A nanobody against a DUF4440 protein, swap by swap

Our target is a DUF4440 domain-containing protein from Bacteroidota, possibly one domain of a longer chain.

Target sequence: MSSIILNEQKILDIENQLREAMQKSDVGILDQLLHDDLLFVLSDGEVITKEMDLETHRSGNLVLEEITSSIDSVKQIGENVVVTLSSKIKGKMLEQNFEGNFRYLRVWKMFDGQLKVIAGSCVAI

The site combines a helical stretch, including E51, M52, E55 and T56, with strands carrying L42, E46, I48, L62, M93 and F98, and loop residues D44, N61 and L94. Our binder is a 125-residue nanobody.

Starting sequence: QVQLQESGGGLVQPGGSLRLSCAASGFTVSTKVMGWFRQAPGKEREFVAASSSLFNATNYADSVKGRFTISTDNAKNTVYLQMNSLNSGDTAVYYCAAIRNQFLMSVDDKFWNYWGQGTQVTVSS

Predicted structure:
């Protein structure tokens, strides 16, 4: 059971699906990839929910134009896969261009044949 | 414990100016989306202005553009609303607010997580 989940290519593929959904603001795909009870810790210490994260994309005010990501580590812990990665992000908030570098931690878990993010954090680097 | 405390409201004649202040404790204003809403008697609470220090972005309701300016003083952990060219339509209780998700700039008050008690602004001849 645990070895089926820990397939680095499957994790790379699902992380790419998430990245592409974020770049396209594809709320439908994001809704599928994020668990309803997700908790995410932002770099200022605030905890946000799935609904708050989806609204960031649904609002149209934040546009992530380029996301370049590199997986730092992948570790299976029971039925969970913990991923750390580094991303360079370019985009716009309203009409203001921004770019930044971030380190993410995400926990993926399998539910009925689908991997979903159940927890994560993001820090600026 | 997060607290937002507005001050600076009062009675002002049409065409006058007023500066509202919002002192924040329990978080650093530069790490949040900060904003102002207002509510006139018998009306729904409406968006006035928002500021994101992270993205160096501001947003204003159409009815106040060019007359109101949101700003921050990070040393005092305080957000301001400078209101110029006031008219009777600006009479309302003004609320300082903040969004937990620093990546979300929204005009919809249901996504704003922290709220002050409000300060009354009355424009009358």
């Amino acid at each position: 059971m645990s070895s089926i989940i820990l397939n680095e290519q499957k994790i790379l593929d699902i992380e790419n699906q998430l990245r592409e959904a974020m770049q396209k603001s594809d709320v439908g795909i994001l809704d599928q990839l994020l668990h309803d009870d997700l908790l995410f810790v932002l770099s200022d210490g605030e905890v946000i929910t799935k609904e708050m994260d989806l609204e960031t994309h649904r609002s149209g005010n934040l546009v992530l134009e380029e996301i370049t990501s590199s997986i730092d580590s992948v570790k299976q812990i029971g039925e969970n896969v913990v991923v750390t990665l580094s991303s360079k992000i370019k985009g716009k908030m309203l009409e203001q261009n921004f770019e930044g570098n971030f380190r993410y931690l995400r926990v993926w878990k399998m539910f009925d044949g689908q991997l979903k993010v159940i927890a994560g954090s993001c820090v600026a680097i | 414990q997060v607290q937002l405390q507005e001050s600076g409201g009062g009675l002002v004649q049409p065409g006058g100016s007023l500066r509202l202040s919002c002192a924040a404790s329990g978080f650093t204003v530069s790490t949040k989306v900060m904003g102002w809403f207002r509510q006139a008697p018998g009306k729904e609470r409406e968006f006035v202005a928002a500021s994101s220090s992270l993205f160096n972005a501001t947003n204003y309701a159409d009815s106040v553009k060019g007359r109101f300016t949101i700003s921050t003083d990070n040393a005092k952990n305080t957000v301001y609303l400078q209101m110029n060219s006031l008219n009777s339509g600006d009479t309302a209780v003004y609320y300082c607010a903040a969004i937990r998700n620093q990546f979300l700039m929204s005009v919809d008050d249901k996504f704003w997580n922290y709220w002050g008690q409000g300060t009354q602004v009355t424009v009358s001849s």

Numbering runs sequentially along each chain, without any antibody scheme. Every structure and every effect on binding here comes from prediction, not measurement. Each mutant is built on, and compared with, the best design so far, which we call the working design. Swaps are always in the binder.

1. We begin with K32H+F55L. In CDR1, K32 forms salt bridges with the target's D44 and E46; in CDR2, F55 rests against its L62, M93 and F98. The calculation strongly disfavors this mutant and cannot place it reliably. Losing a positive charge or shrinking a hydrophobic contact could each be responsible.

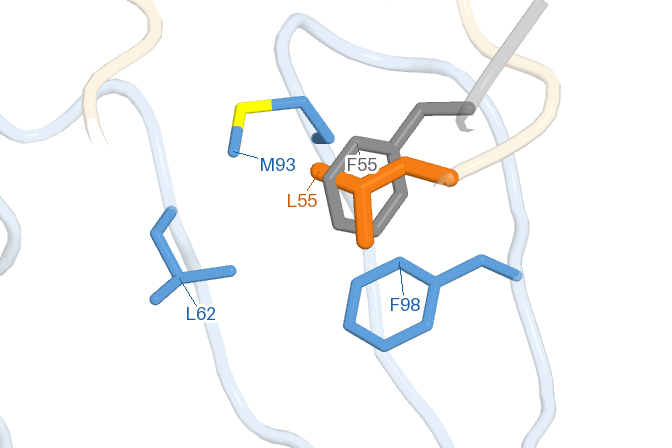
F55L beside target L62, M93 and F98, with the old side chain gray, the new one orange and target residues blue. Each close-up shows one of several predicted models, with close polar atoms joined by dashes; the description keeps to bonds found in a majority of the models.

2. Next is L104I, in CDR3, where the leucine lies against the target's E55. The mutant is expected to be a much weaker binder, and no trustworthy pose emerges. Isoleucine is just as hydrophobic but branches nearer the backbone, so shape probably matters here.

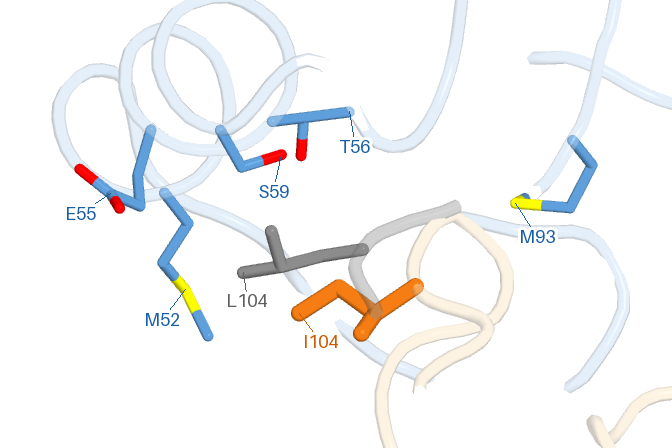
L104I with target M52, E55, T56, S59 and M93.

3. Now take S30D+V107E+N113S. Neither S30 in CDR1 nor V107 in CDR3 holds a steady contact, and N113, also in CDR3, only grazes the target's M52. The combination is disfavored. The new residues remain just as peripheral, while binder T31 loses touch with target D44. Adding negative charge near an acidic site may hurt, but the contacts explain little.

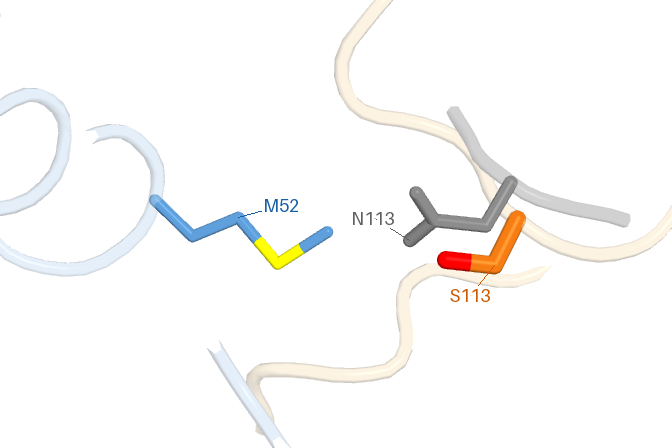
N113S beside target M52.

4. In A57L+T58K+R100Y, two CDR2 positions change: A57 sits against the target's M93 and Q96, and T58 brushes L94. R100, in CDR3, makes a salt bridge with target E46. We expect a far weaker binder, with no dependable placement. Crowding at 57 and lost charge at 100 are both plausible, and we cannot separate them.

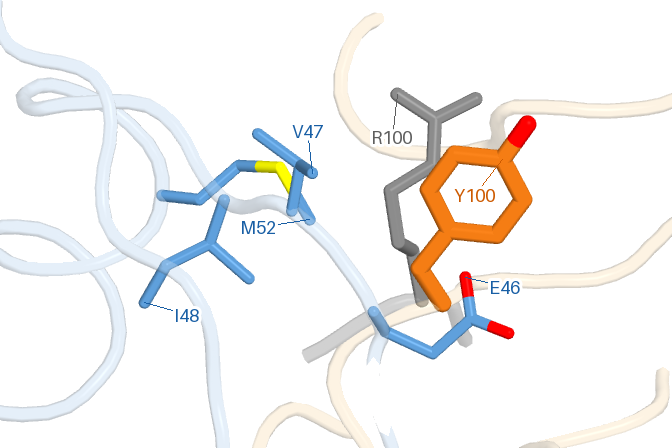
R100Y with target E46, V47, I48 and M52.

5. R100K changes that same arginine alone, again the partner of target E46. The calculation favors it, and it becomes the working design. Lysine still lies along E46, but trades the salt bridge for contact with M52 and a hydrogen bond to the V47 backbone. Its slimmer tip seems to fit better against this strand.

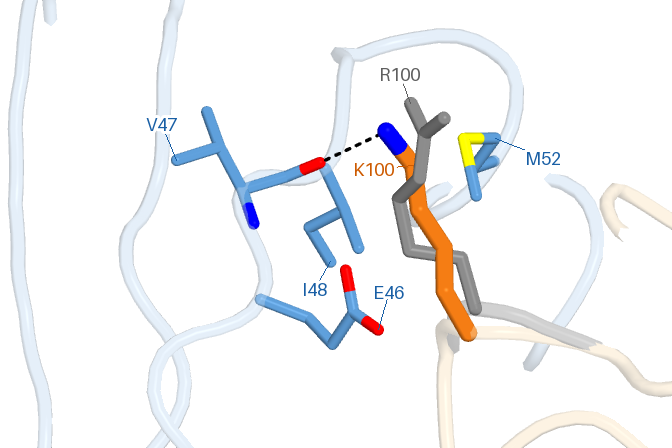
R100K with target E46, V47, I48 and M52.

6. M105S alters a CDR3 methionine that touches the target's M93 and L94 and hydrogen-bonds through its backbone to N61. Predicted binding is weaker. Serine keeps the backbone bond and L94 but loses M93; elsewhere, minor contacts form while binder K100 lets go of V47 and M52. This patch probably wants more hydrocarbon than serine offers.

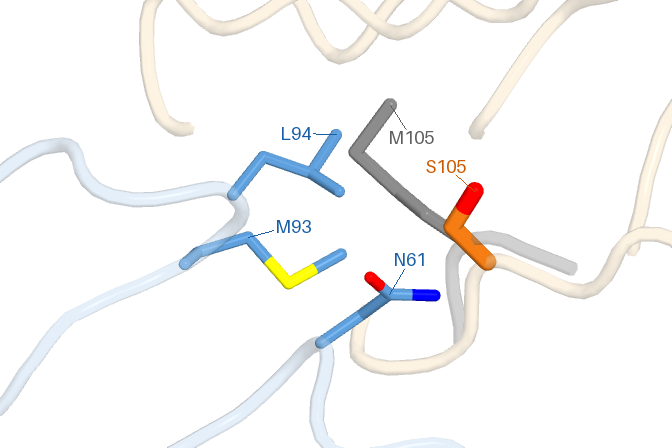
M105S with target N61, M93 and L94.

7. S52N+K100R changes a CDR2 serine with no steady contact, along with the lysine touching target E46, V47 and M52. This mutant is heavily disfavored and has no reliable pose. Since the starting design docks with arginine at 100 and differs only at 52, suspicion falls on the asparagine, perhaps through an effect on loop shape.

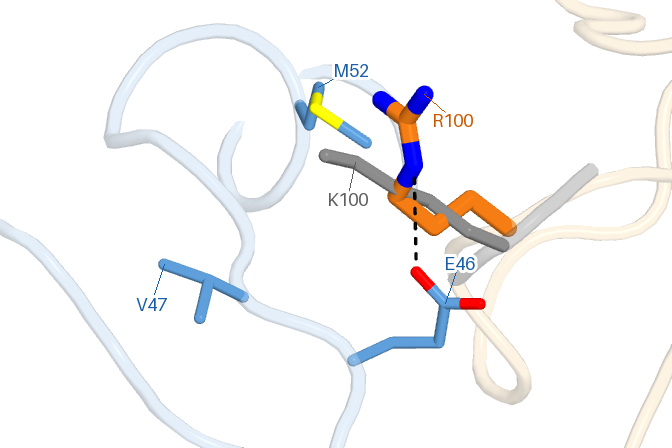
K100R with target E46, V47 and M52.

8. With F103H, we replace a CDR3 ring that leans on the target's L42. A weaker binder is expected. Histidine keeps L42 and hydrogen-bonds to D44, but the pose shifts, and despite new contacts elsewhere, binder K32 loses both salt bridges. The added polar bond apparently fails to pay for that rearrangement.

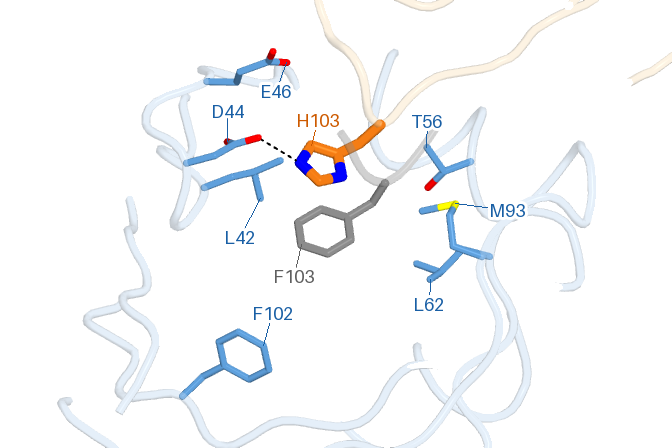
F103H with target L42, D44, E46, T56, L62, M93 and F102.

9. K32F swaps only the lysine that bridges target D44 and E46. The calculation comes down hard against it, leaving the pose uncertain. A phenyl ring cannot pair with either carboxylate, which suggests that charge is what this position supplies.

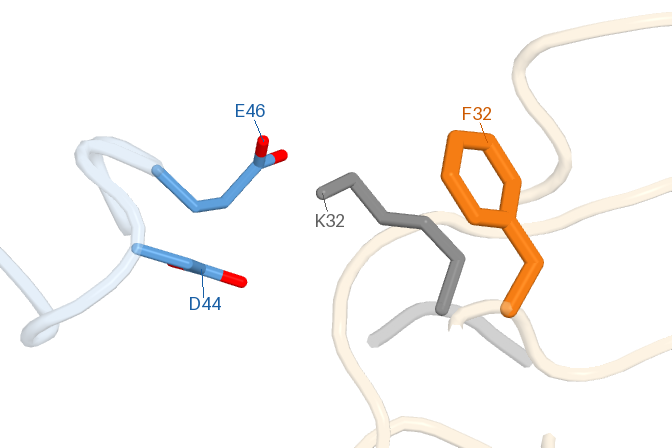
K32F beside target D44 and E46.

10. We turn to T58S+N101Y. T58 skims the target's L94, while N101, in CDR3, touches L42 and I48 and hydrogen-bonds to T56 and the M52 backbone. The mutant is expected to be a stronger binder, so both swaps carry forward. Serine still skims L94. Tyrosine gives up the hydrogen bonds and nestles against L42, I48 and T56; binder F103 moves from L42 to L62, and L104 gains M52 and T56. Better hydrophobic packing is the likely reason, though neither swap is tested alone.

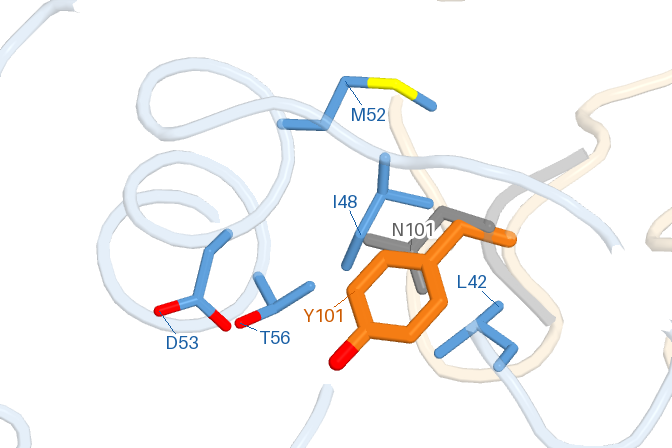
N101Y with target L42, I48, M52, D53 and T56.

11. S106G+F111I+N113H lies wholly in CDR3. S106 hydrogen-bonds to the target's E55, F111 covers E51, M52 and E55, and N113 just reaches M52. The mutant is strongly disfavored, and its placement is unreliable. Removing a hydroxyl and a broad ring may undermine the hold on the helix, but no single swap can be blamed.

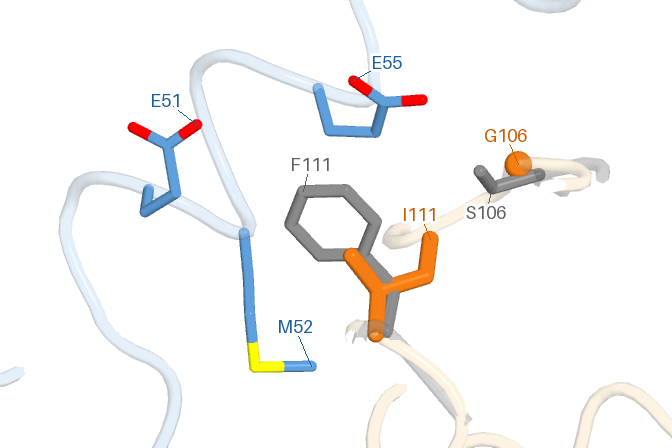
F111I and S106G overlaid on the earlier design's pose, with target E51, M52 and E55.

12. Next comes K100N+M105W+Y114M. K100 meets target E46, V47 and M52; M105 meets N61, M93 and L94; and Y114, late in CDR3, hydrogen-bonds to E46. Binding is predicted to be much weaker. Asparagine bonds to E46 but loses V47 and M52, tryptophan keeps its neighbors without the backbone bond, and methionine makes no steady contact. Binder K32 also loses its bridge to D44. A new bridge from binder K110 to target E51 apparently cannot offset so many losses.

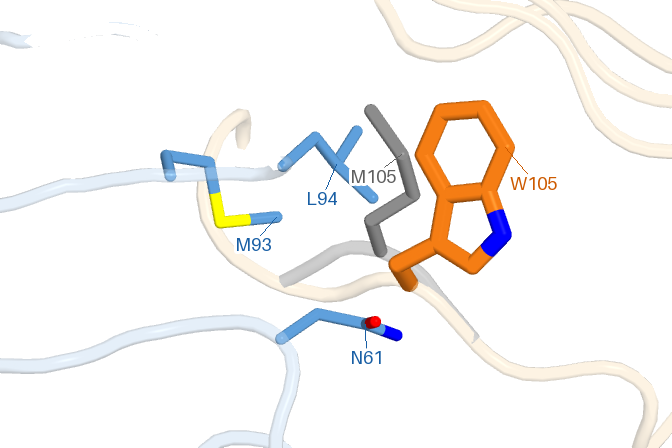
M105W with target N61, M93 and L94.

13. Y114N changes only the tyrosine that bonds to target E46. The calculation disfavors it by a wide margin. Asparagine makes no lasting contact, and binder K32 again loses its D44 bridge and its close fit against E46. Being polar seems insufficient without tyrosine's reach.

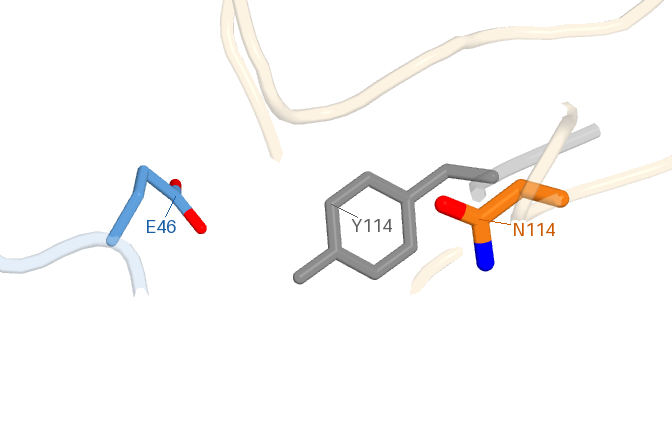
Y114N beside target E46.

14. M105I revisits the methionine next to target N61, M93 and L94. This one is favored and joins the working design. Isoleucine preserves the backbone hydrogen bond and both hydrophobic contacts, and also presses against N61. A compact, branched side chain may fill the patch better than flexible methionine, small serine or bulky tryptophan.

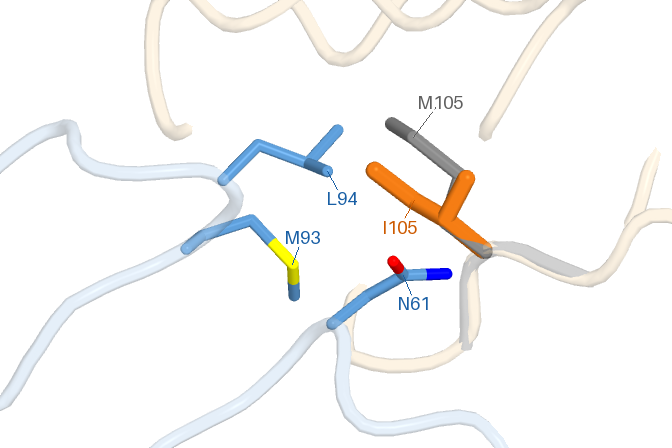
M105I with target N61, M93 and L94.

15. F103L replaces the ring that now sits against the target's L62 and F98. The result is an expected weaker binder. Leucine only brushes T56, L62 and M93, and binder K32 loses its D44 bridge. Taken with the histidine mutant, this suggests a need for both size and nonpolar character.

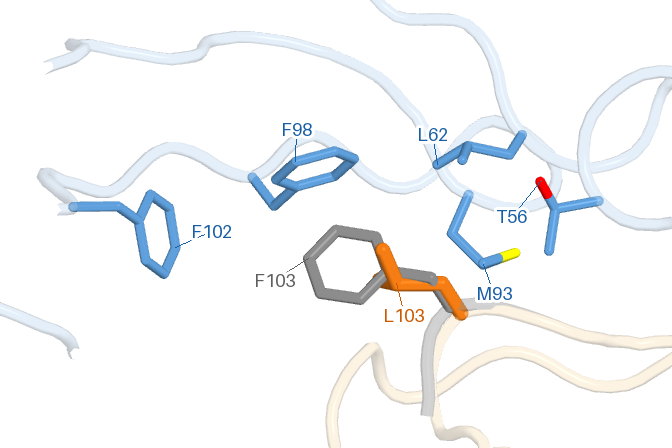
F103L with target T56, L62, M93, F98 and F102.

16. In V29L+V107E+D108K, neither V29 in CDR1 nor V107 has a steady partner, and D108, in CDR3, lies at the edge of the target's E55. The calculation favors the mutant, and we keep all three swaps. L29 and E107 stay out of contact, while K108 forms a salt bridge with E55, despite the like charge of target R58 nearby. Turning repulsion into attraction is a plausible explanation, although D108K is never isolated.

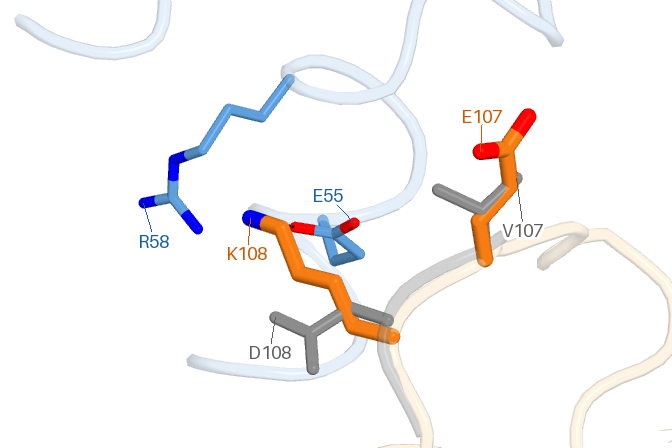
D108K and V107E with target E55 and R58.

17. K32N puts a neutral amide in place of the lysine paired with target D44 and E46. We expect a much weaker binder. Asparagine has no steady contact, and binder K100 switches to a salt bridge with E46, abandoning V47 and M52. As with the other replacements at 32, the acidic pair seems to miss a long, positively charged partner.

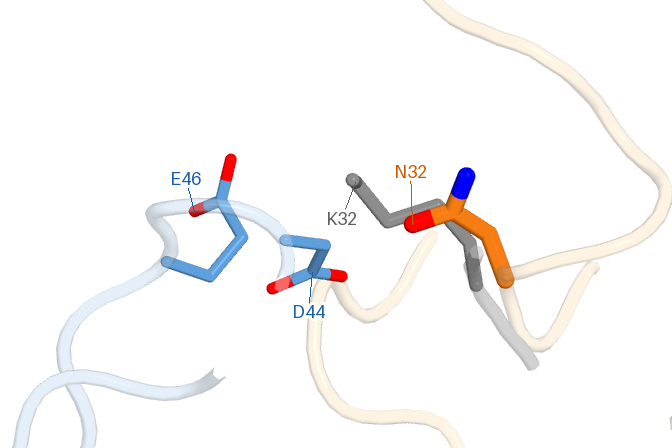
K32N beside target D44 and E46.

18. Y114I swaps the tyrosine hydrogen-bonded to target E46 for a branched hydrocarbon. It is sharply disfavored. Isoleucine finds no stable partner, binder K32 loses its D44 bridge, and K100 loses its bond to V47. All three replacements of this tyrosine disturb K32, so it probably helps organize the contacts around E46.

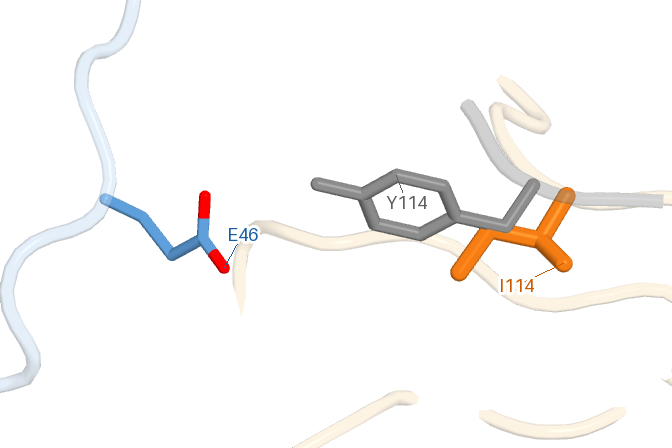
Y114I beside target E46.

The best design overall is mutant 16, carrying V29L+T58S+R100K+N101Y+M105I+V107E+D108K. It has a confidently modelled interface and is expected to be a much stronger binder than the start.

Final sequence: QVQLQESGGGLVQPGGSLRLSCAASGFTLSTKVMGWFRQAPGKEREFVAASSSLFNASNYADSVKGRFTISTDNAKNTVYLQMNSLNSGDTAVYYCAAIKYQFLISEKDKFWNYWGQGTQVTVSS

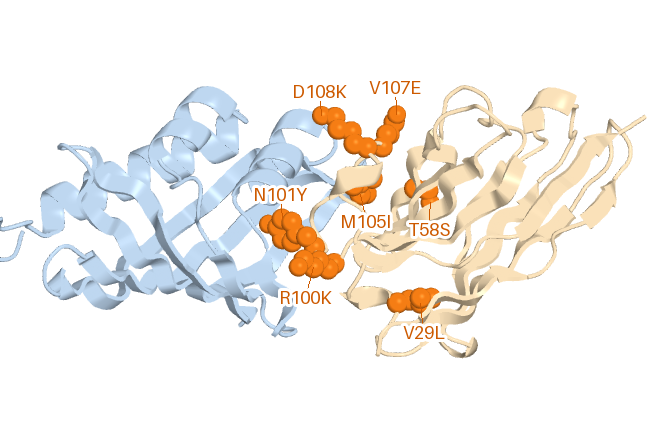
The final complex, with the target pale blue, the binder pale orange and side chains that differ from the start as orange spheres.

So what does this target want? At its acidic D44 and E46, the predictions favor lysine at binder position 32 and tyrosine at 114, with lysine at 100 reaching the V47 backbone. On its hydrophobic surface, they favor phenylalanine at 103 against L62, M93, F98 and F102, and isoleucine at 105 against M93 and L94. Along the helix, they prefer leucine to isoleucine at 104.

Tyrosine at 101, against target L42, I48 and T56, and lysine at 108, facing E55, are favored too, though only as parts of combined swaps. Binder F55, A57, S106 and F111 also hold contacts and change only in disfavored combinations, so keeping them is the cautious choice.

The predictions argue against removing the charge at 32, replacing the rings at 103 or 114, shrinking 105 to serine, or assuming that a position out of contact, such as 52, is free to change.